A binder for this site on a SWIM-type domain-containing protein from a Nitrososphaeria archaeon faces mixed chemistry. Aromatic and aliphatic side chains, which gain from being shielded from water, lie beside charged and polar groups, which need partners if they are buried.

The target sequence is: MRMEERLRIKLIVDRNAVKRHIFLPSNIEVWTVVGDECDYLVNEKPLFCTCKDFYYLCLIKKRKRMCYHLKALSLAKRKGKYTTYYFNDEELNLFIKLIFSNLK

The starting binder, a nanobody (VHH), is: QVKLQQSGGGLVQPGGSLRLSCAASESISDSDPAGWYRQAPGNQRELVATILAYDLKMYADSVKGRFTISRDNAKNTVYLQMNNLEPGDTAVYYCNLRLSGGGPRPDQYWGQGTQVTVSS

Modelled complex:
């Protein structure tokens, strides 16, 4: 992992940019990483991120397994360094629409 | 036990405005999520608007641009300003508040409901 990428991952985690959203009563979890231009939806199983690097480099080109947002998610979960927000299940569709409508 | 007392509904003509209020019996903070839901006869309850930590607000597509959710923590009150009302807005409106109870999950509270009727 390159030094610039390691620093970026550390800054994301240290800034508390990894967010956990829990929808009740279903207990669906949705994770995001706050980015420079928008928030990215991230997931470990199945492996997924809405960023362009994940689409092009991980899915299409298969040059990497994970984008740096996914690496930041993994680090944040290991360190317990994230904020949890609670929602009602009725809010799930609006929340997802908001994330996708703001993608860059 | 937190109690939510709603007020401000009623009968209004299309294009009119109403302001719904929801007063909590205990202190609320900027980090406590609050929301407004509505239910018309024969329909499932639907989310109208929600206000999350600080100023993150979300609205149903049917009310976006016409309704505004807000709160006044000094009065322990959540508001829904409804402008340009349409007959399709006719429903019983319920406020919802989610407070930390010291456990891992917040406690949820619902108001008693307020009728809003939009008709000529």
């Amino acid at each position: 992992m390159r030094m610039e990428e390691r620093l970026r991952i550390k800054l994301i985690v240290d800034r508390n940019a990894v967010k956990r959203h829990i929808f009740l009563p279903s207990n669906i979890e949705v994770w995001t990483v706050v980015g420079d231009e928008c928030d990215y939806l991230v997931n470990e199983k199945p492996l997924f991120c809405t960023c362009k690097d994940f689409y092009y480099l991980c899915l299409i080109k298969k040059r990497k397994r994970m984008c740096y947002h996914l690496k930041a998610l993994s680090l944040a979960k290991r360190k317990g360094k994230y904020t949890t927000y609670y929602f009602n299940d009725e809010e799930l569709n609006l929340f997802i629409k908001l994330i996708f409508s703001n993608l860059k | 036990q937190v109690k939510l007392q709603q007020s401000g509904g009623g009968l209004v003509q299309p294009g009119g405005s109403l302001r719904l209020s929801c007063a909590a019996s205990e202190s609320i903070s900027d980090s406590d999520p609050a929301g407004w839901y509505r239910q018309a006869p024969g329909n499932q309850r639907e989310l109208v608007a929600t206000i999350l930590a600080y100023d993150l607000k979300m609205y149903a597509d049917s009310v976006k641009g016409r309704f505004t959710i807000s709160r006044d923590n000094a009065k322990n009150t959540v508001y829904l300003q409804m402008n340009n009302l349409e007959p399709g807005d006719t429903a019983v409106y319920y406020c919802n508040l989610r407070l930390s109870g010291g456990g891992p999950r917040p406690d949820q509270y619902w108001g008693q409901g307020t009728q809003v009727t939009v008709s000529s």

Residues are numbered sequentially along each chain, not by an antibody scheme. All structures and effects on binding described here come from computation, not experiment. Each mutant is made from, and compared with, the current lead, initially the starting nanobody.

Q: S31 in the binder's CDR1 has no stable contact with the target. What does S31R do?

A: The substitution is computed to be unfavorable. The mutant cannot be placed reliably on the target, so no contacts explain the result.

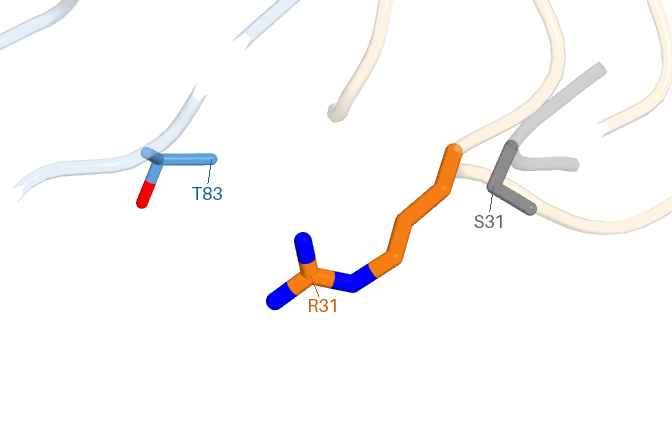
S31R is shown near target T83, with the old side chain in gray, the new one in orange and the target in blue. In every panel, a dashed line is a polar contact in that particular model; some don't hold up in repeat predictions, and the text doesn't count them.

Q: M58 in CDR2 rests against target F87, E91, L94 and F95. How does M58V fare?

A: It is computed to be unfavorable, and the binding geometry is uncertain. Short, branched valine probably cannot span this largely hydrophobic patch as methionine does.

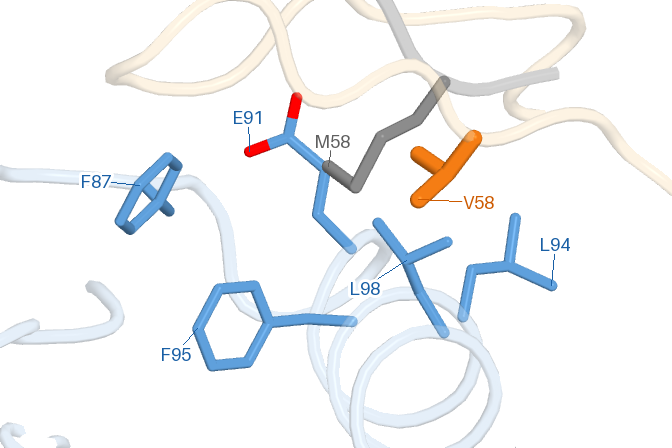
M58V is shown with target F87, E91, L94, F95 and L98.

Q: Y59 in CDR2 only grazes target L94. What follows from Y59D?

A: This mutant is computed to be unfavorable, with no dependable model of the complex. A carboxylate may be poorly suited to the edge of a hydrophobic patch, though so faint a contact explains little.

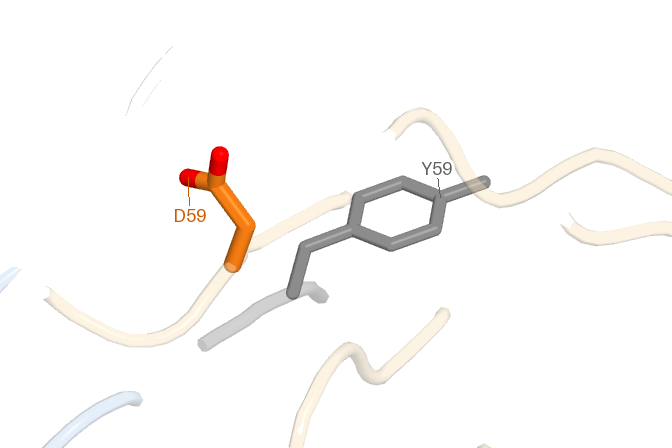
Y59D is shown with no target residue near enough to draw.

Q: T50 in CDR2 lies against target E91 and hydrogen-bonds to it. What is the effect of T50F?

A: The effect is computed to be unfavorable, and no clear binding mode emerges. Phenylalanine lacks the hydrogen-bonding hydroxyl and may also crowd the glutamate.

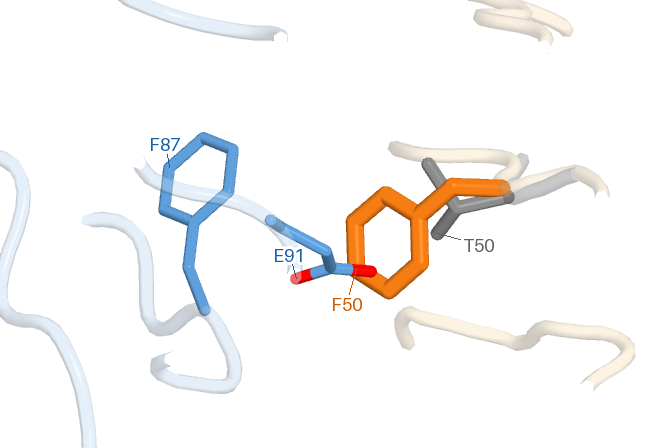
T50F is overlaid on the current lead's pose, beside target F87 and E91.

Q: L52 in CDR2 contacts target F87. What happens with L52F?

A: Computed to be favorable, this mutant becomes the current lead. F52 keeps target F87 and reaches F95 and L98, suggesting that the larger ring fills the hydrophobic patch better. Elsewhere, binder S31 and P33 gain contacts with target Y85 and F87, respectively, while binder R105 loses target L24.

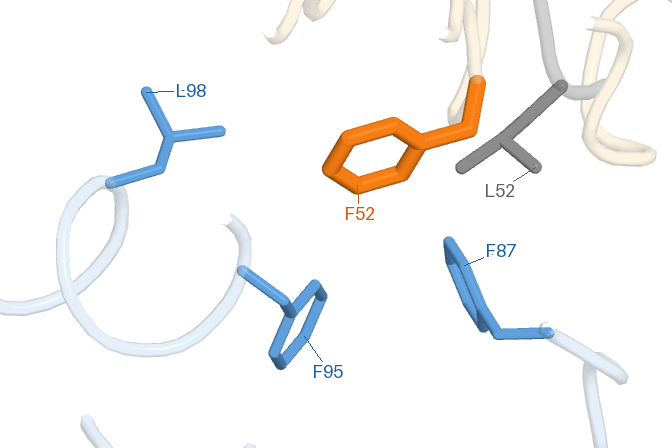
L52F is shown with target F87, F95 and L98.

Q: Binder M58 now lies against target E91, L94, F95 and L98. How does M58L compare?

A: It is computed to be strongly unfavorable, with no trustworthy placement. Leucine is also hydrophobic, so methionine's flexible, unbranched shape is probably what matters.

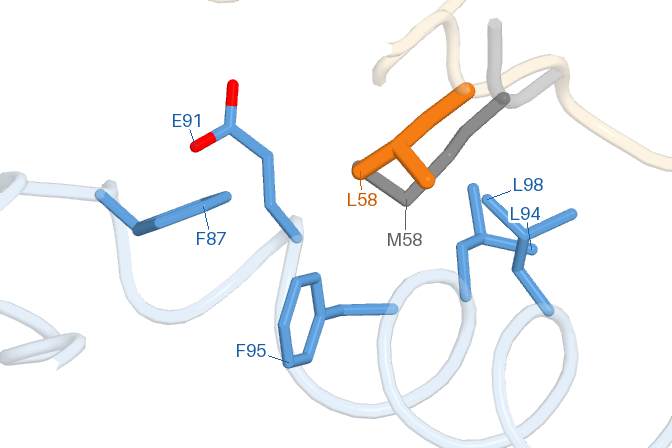
M58L is shown among target F87, E91, L94, F95 and L98.

Q: What does M58N do, replacing the same methionine against the same target residues?

A: Asparagine is also computed to be strongly unfavorable and leaves the pose unresolved. Its short, polar side chain would likely shed water without finding enough partners among the nonpolar groups.

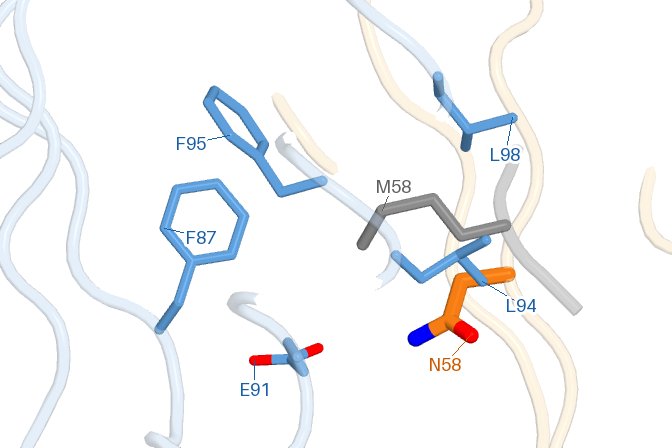
M58N is shown facing target F87, E91, L94, F95 and L98.

Q: P33 in CDR1 touches target F87, while A53 in CDR2 now has no consistent contact. What comes of P33V+A53S?

A: The pair is computed to be favorable and is carried forward. V33 lies along target Y85, Y86 and F87, while S53 touches and hydrogen-bonds to Y85. Binder T50 gains target F87, although binder S31 eases off target Y85 and binder N96 loses a hydrogen bond to target N88. Better coverage of this target strand may explain the gain, but neither substitution can be credited alone.

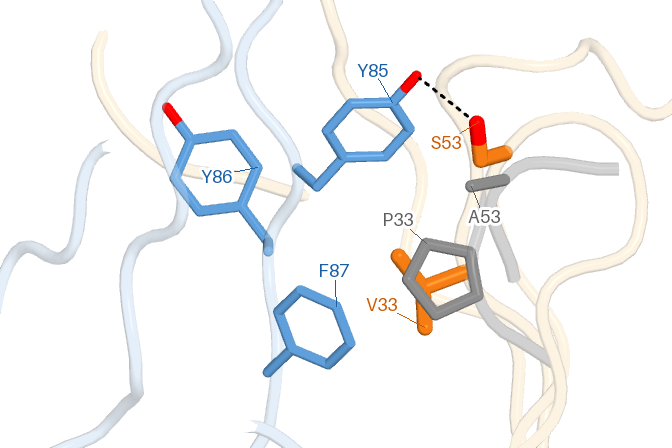
P33V+A53S is shown with target Y85, Y86 and F87.

Q: Binder S31 now skims target T83, T84 and Y85, and binder M58 presses on target F87, L94, F95 and L98. How does S31R+M58L fare?

A: The combination is computed to be strongly unfavorable and yields no reliable pose. Each substitution is a setback in an earlier design, so both may contribute.

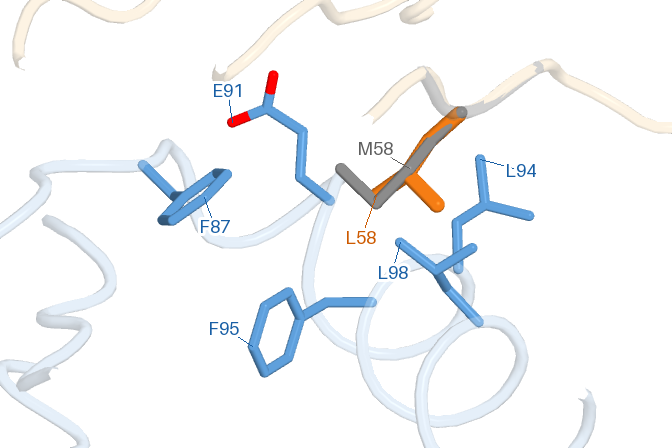
M58L from this mutant is overlaid on the current lead's pose, with target F87, E91, L94, F95 and L98.

Q: With binder S31 still at the fringe of target T83, T84 and Y85, what does S31R do alone?

A: It is computed to be strongly unfavorable even with M58 intact. Arginine may be too bulky beside this strand, but without a settled pose that remains a guess.

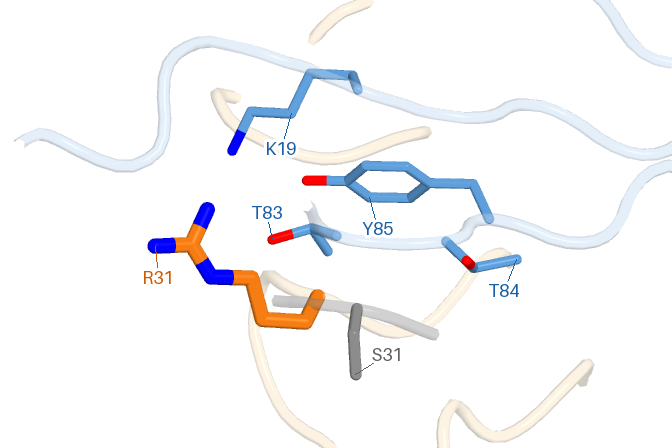
S31R is overlaid on the current lead's pose, near target K19, T83, T84 and Y85.

Q: In CDR2, S53 touches and hydrogen-bonds to target Y85, while L56 just brushes target D39. What is the result of S53R+L56R?

A: This mutant is computed to be favorable and takes over as the current lead. Both arginines form salt bridges with target D39, and R53 still leans on Y85 without the hydrogen bond. Pairing positive charge with this acidic loop residue plausibly helps, though each arginine's share is unknown.

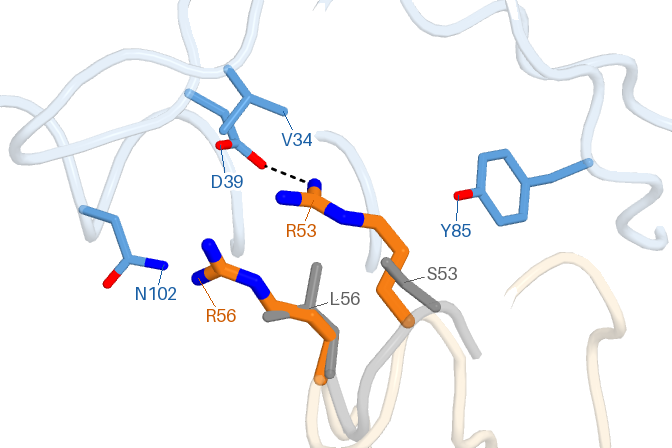
S53R+L56R is shown with target V34, D39, Y85 and N102.

Q: Binder R56 pairs with target D39, and Q108 in CDR3 hydrogen-bonds to target N88. What does R56T+Q108N change?

A: It is computed to be roughly neutral, so the current lead stays. Both interactions disappear, leaving T56 faintly touching target L98 and N108 barely reaching N88. Binder M58 also loses target E91. New contacts may compensate: binder Y37 meets target E90, binder N96 hydrogen-bonds to target N88, and binder R98 rests against N88.

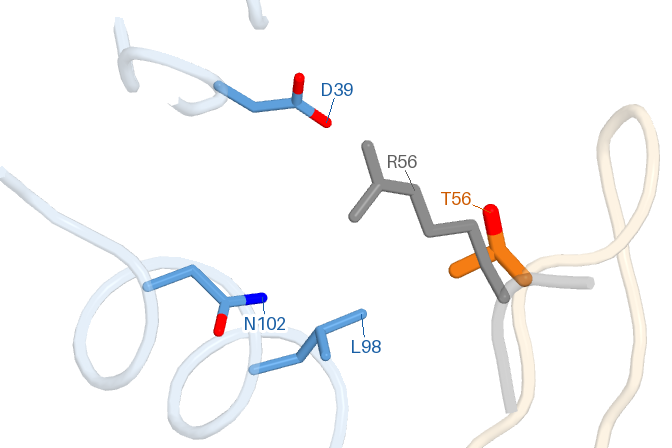
R56T from this mutant is shown with target D39, L98 and N102.

Q: Binder F52 sits against target F87, F95 and L98. How does F52H do?

A: Histidine is computed to be unfavorable. It keeps target F87 and F95 but loses L98. The smaller, more polar ring probably suits this hydrophobic surface less well.

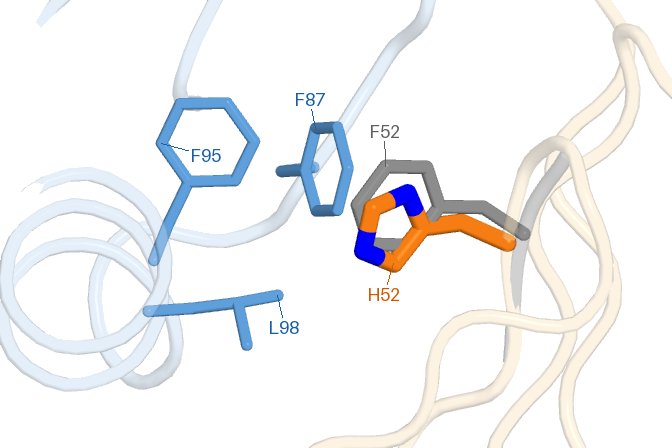
F52H is shown with target F87, F95 and L98.

Q: Binder Y59 lightly touches target L94, while R98 in CDR3 contacts target Y86 and forms a salt bridge with E91. What about Y59F+R98H?

A: The pair is computed to make little difference and is not kept. F59 remains marginal, while H98 lies against target Y86 and F87 and hydrogen-bonds to N88. Framework Y37 gains contacts with target N88 and E90 and a hydrogen bond to E91, whereas binder M58 loses E91. The new polar contacts may offset the missing salt bridge.

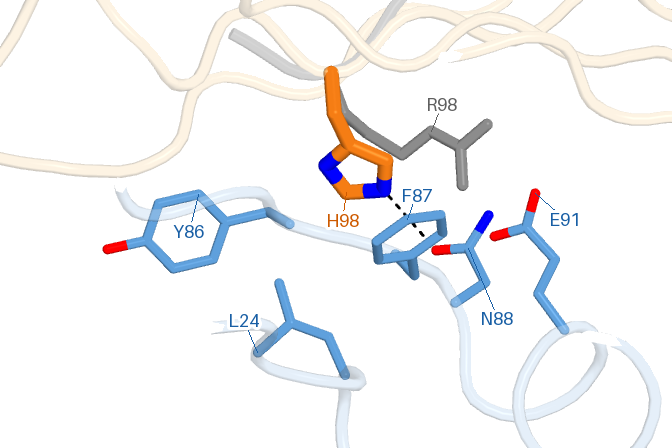
R98H from this mutant is shown with target L24, Y86, F87, N88 and E91.

Q: Binder R53 forms a salt bridge with target D39 and leans on Y85. What does R53Y do?

A: The substitution is computed to be favorable and joins the current lead. Y53 lies against target K19, H21 and Y85 and hydrogen-bonds to H21. Binder Y54 gains target K19, and binder R98 gains target N88. A broad ring with a polar tip seems more useful here than a second charge, perhaps because binder R56 still pairs with D39.

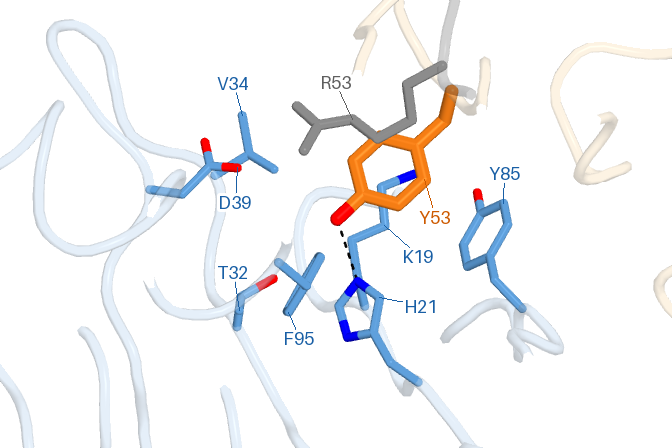
R53Y is shown with target residues including K19, H21, D39 and Y85.

Q: Binder V33 contacts target Y85 and F87, and binder T50 touches and hydrogen-bonds to target E91. How does V33Y+T50I turn out?

A: It is computed to be unfavorable. Y33 keeps target F87 and hydrogen-bonds to E91 but leaves Y85, while I50 touches E91 without a hydrogen bond. Binder M58 loses target F87 and E91, and framework L47 trades target E90 for L94. Binder D61 gains a salt bridge with target K97, and binder R105 meets target Y86. Disturbed central packing may outweigh these gains, though the two substitutions cannot be separated.

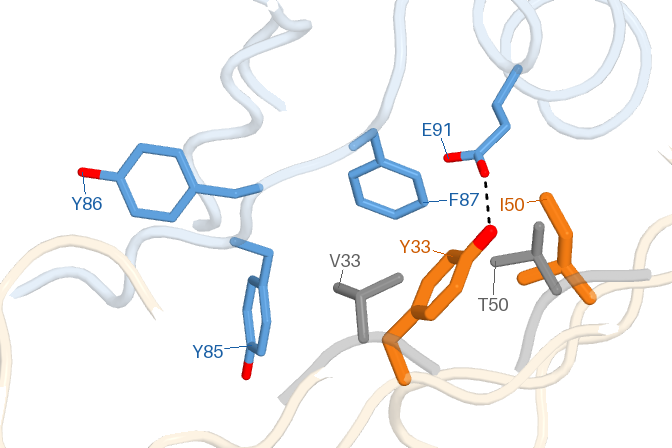
V33Y+T50I is shown with target Y85, Y86, F87 and E91.

The best design overall carries P33V+L52F+A53Y+L56R. It is computed to be far more favorable than the starting nanobody, and its interface is predicted with confidence.

Its sequence is: QVKLQQSGGGLVQPGGSLRLSCAASESISDSDVAGWYRQAPGNQRELVATIFYYDRKMYADSVKGRFTISRDNAKNTVYLQMNNLEPGDTAVYYCNLRLSGGGPRPDQYWGQGTQVTVSS

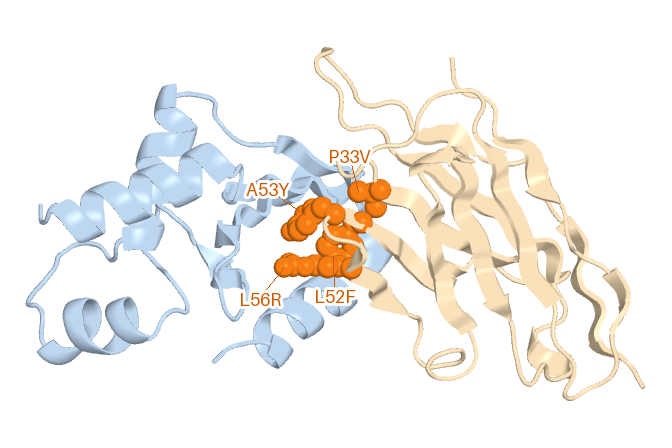
The whole final complex is shown with the target in pale blue, the binder in pale orange and the side chains that differ from the start as orange spheres.

Against this target, the predictions favor a hydrophobic center, with phenylalanine at binder position 52 and flexible methionine at 58 together covering target F87, L94, F95 and L98. Beside it, they favor tyrosine at 53 against target K19, H21 and Y85. Compact valine at 33 along target Y85 and F87, and threonine at 50 hydrogen-bonding to target E91, also appear suitable, although much of that evidence comes from paired substitutions.

The surrounding polar contacts look more negotiable. Binder R56, R98 and Q108 pair with target D39, E91 and N88, respectively, but mutants replacing them are predicted to do about as well when other contacts form. The predictions argue against arginine at binder position 31, aspartate at 59, phenylalanine at 50, histidine at 52, the V33Y+T50I pair, and valine, leucine or asparagine in place of M58.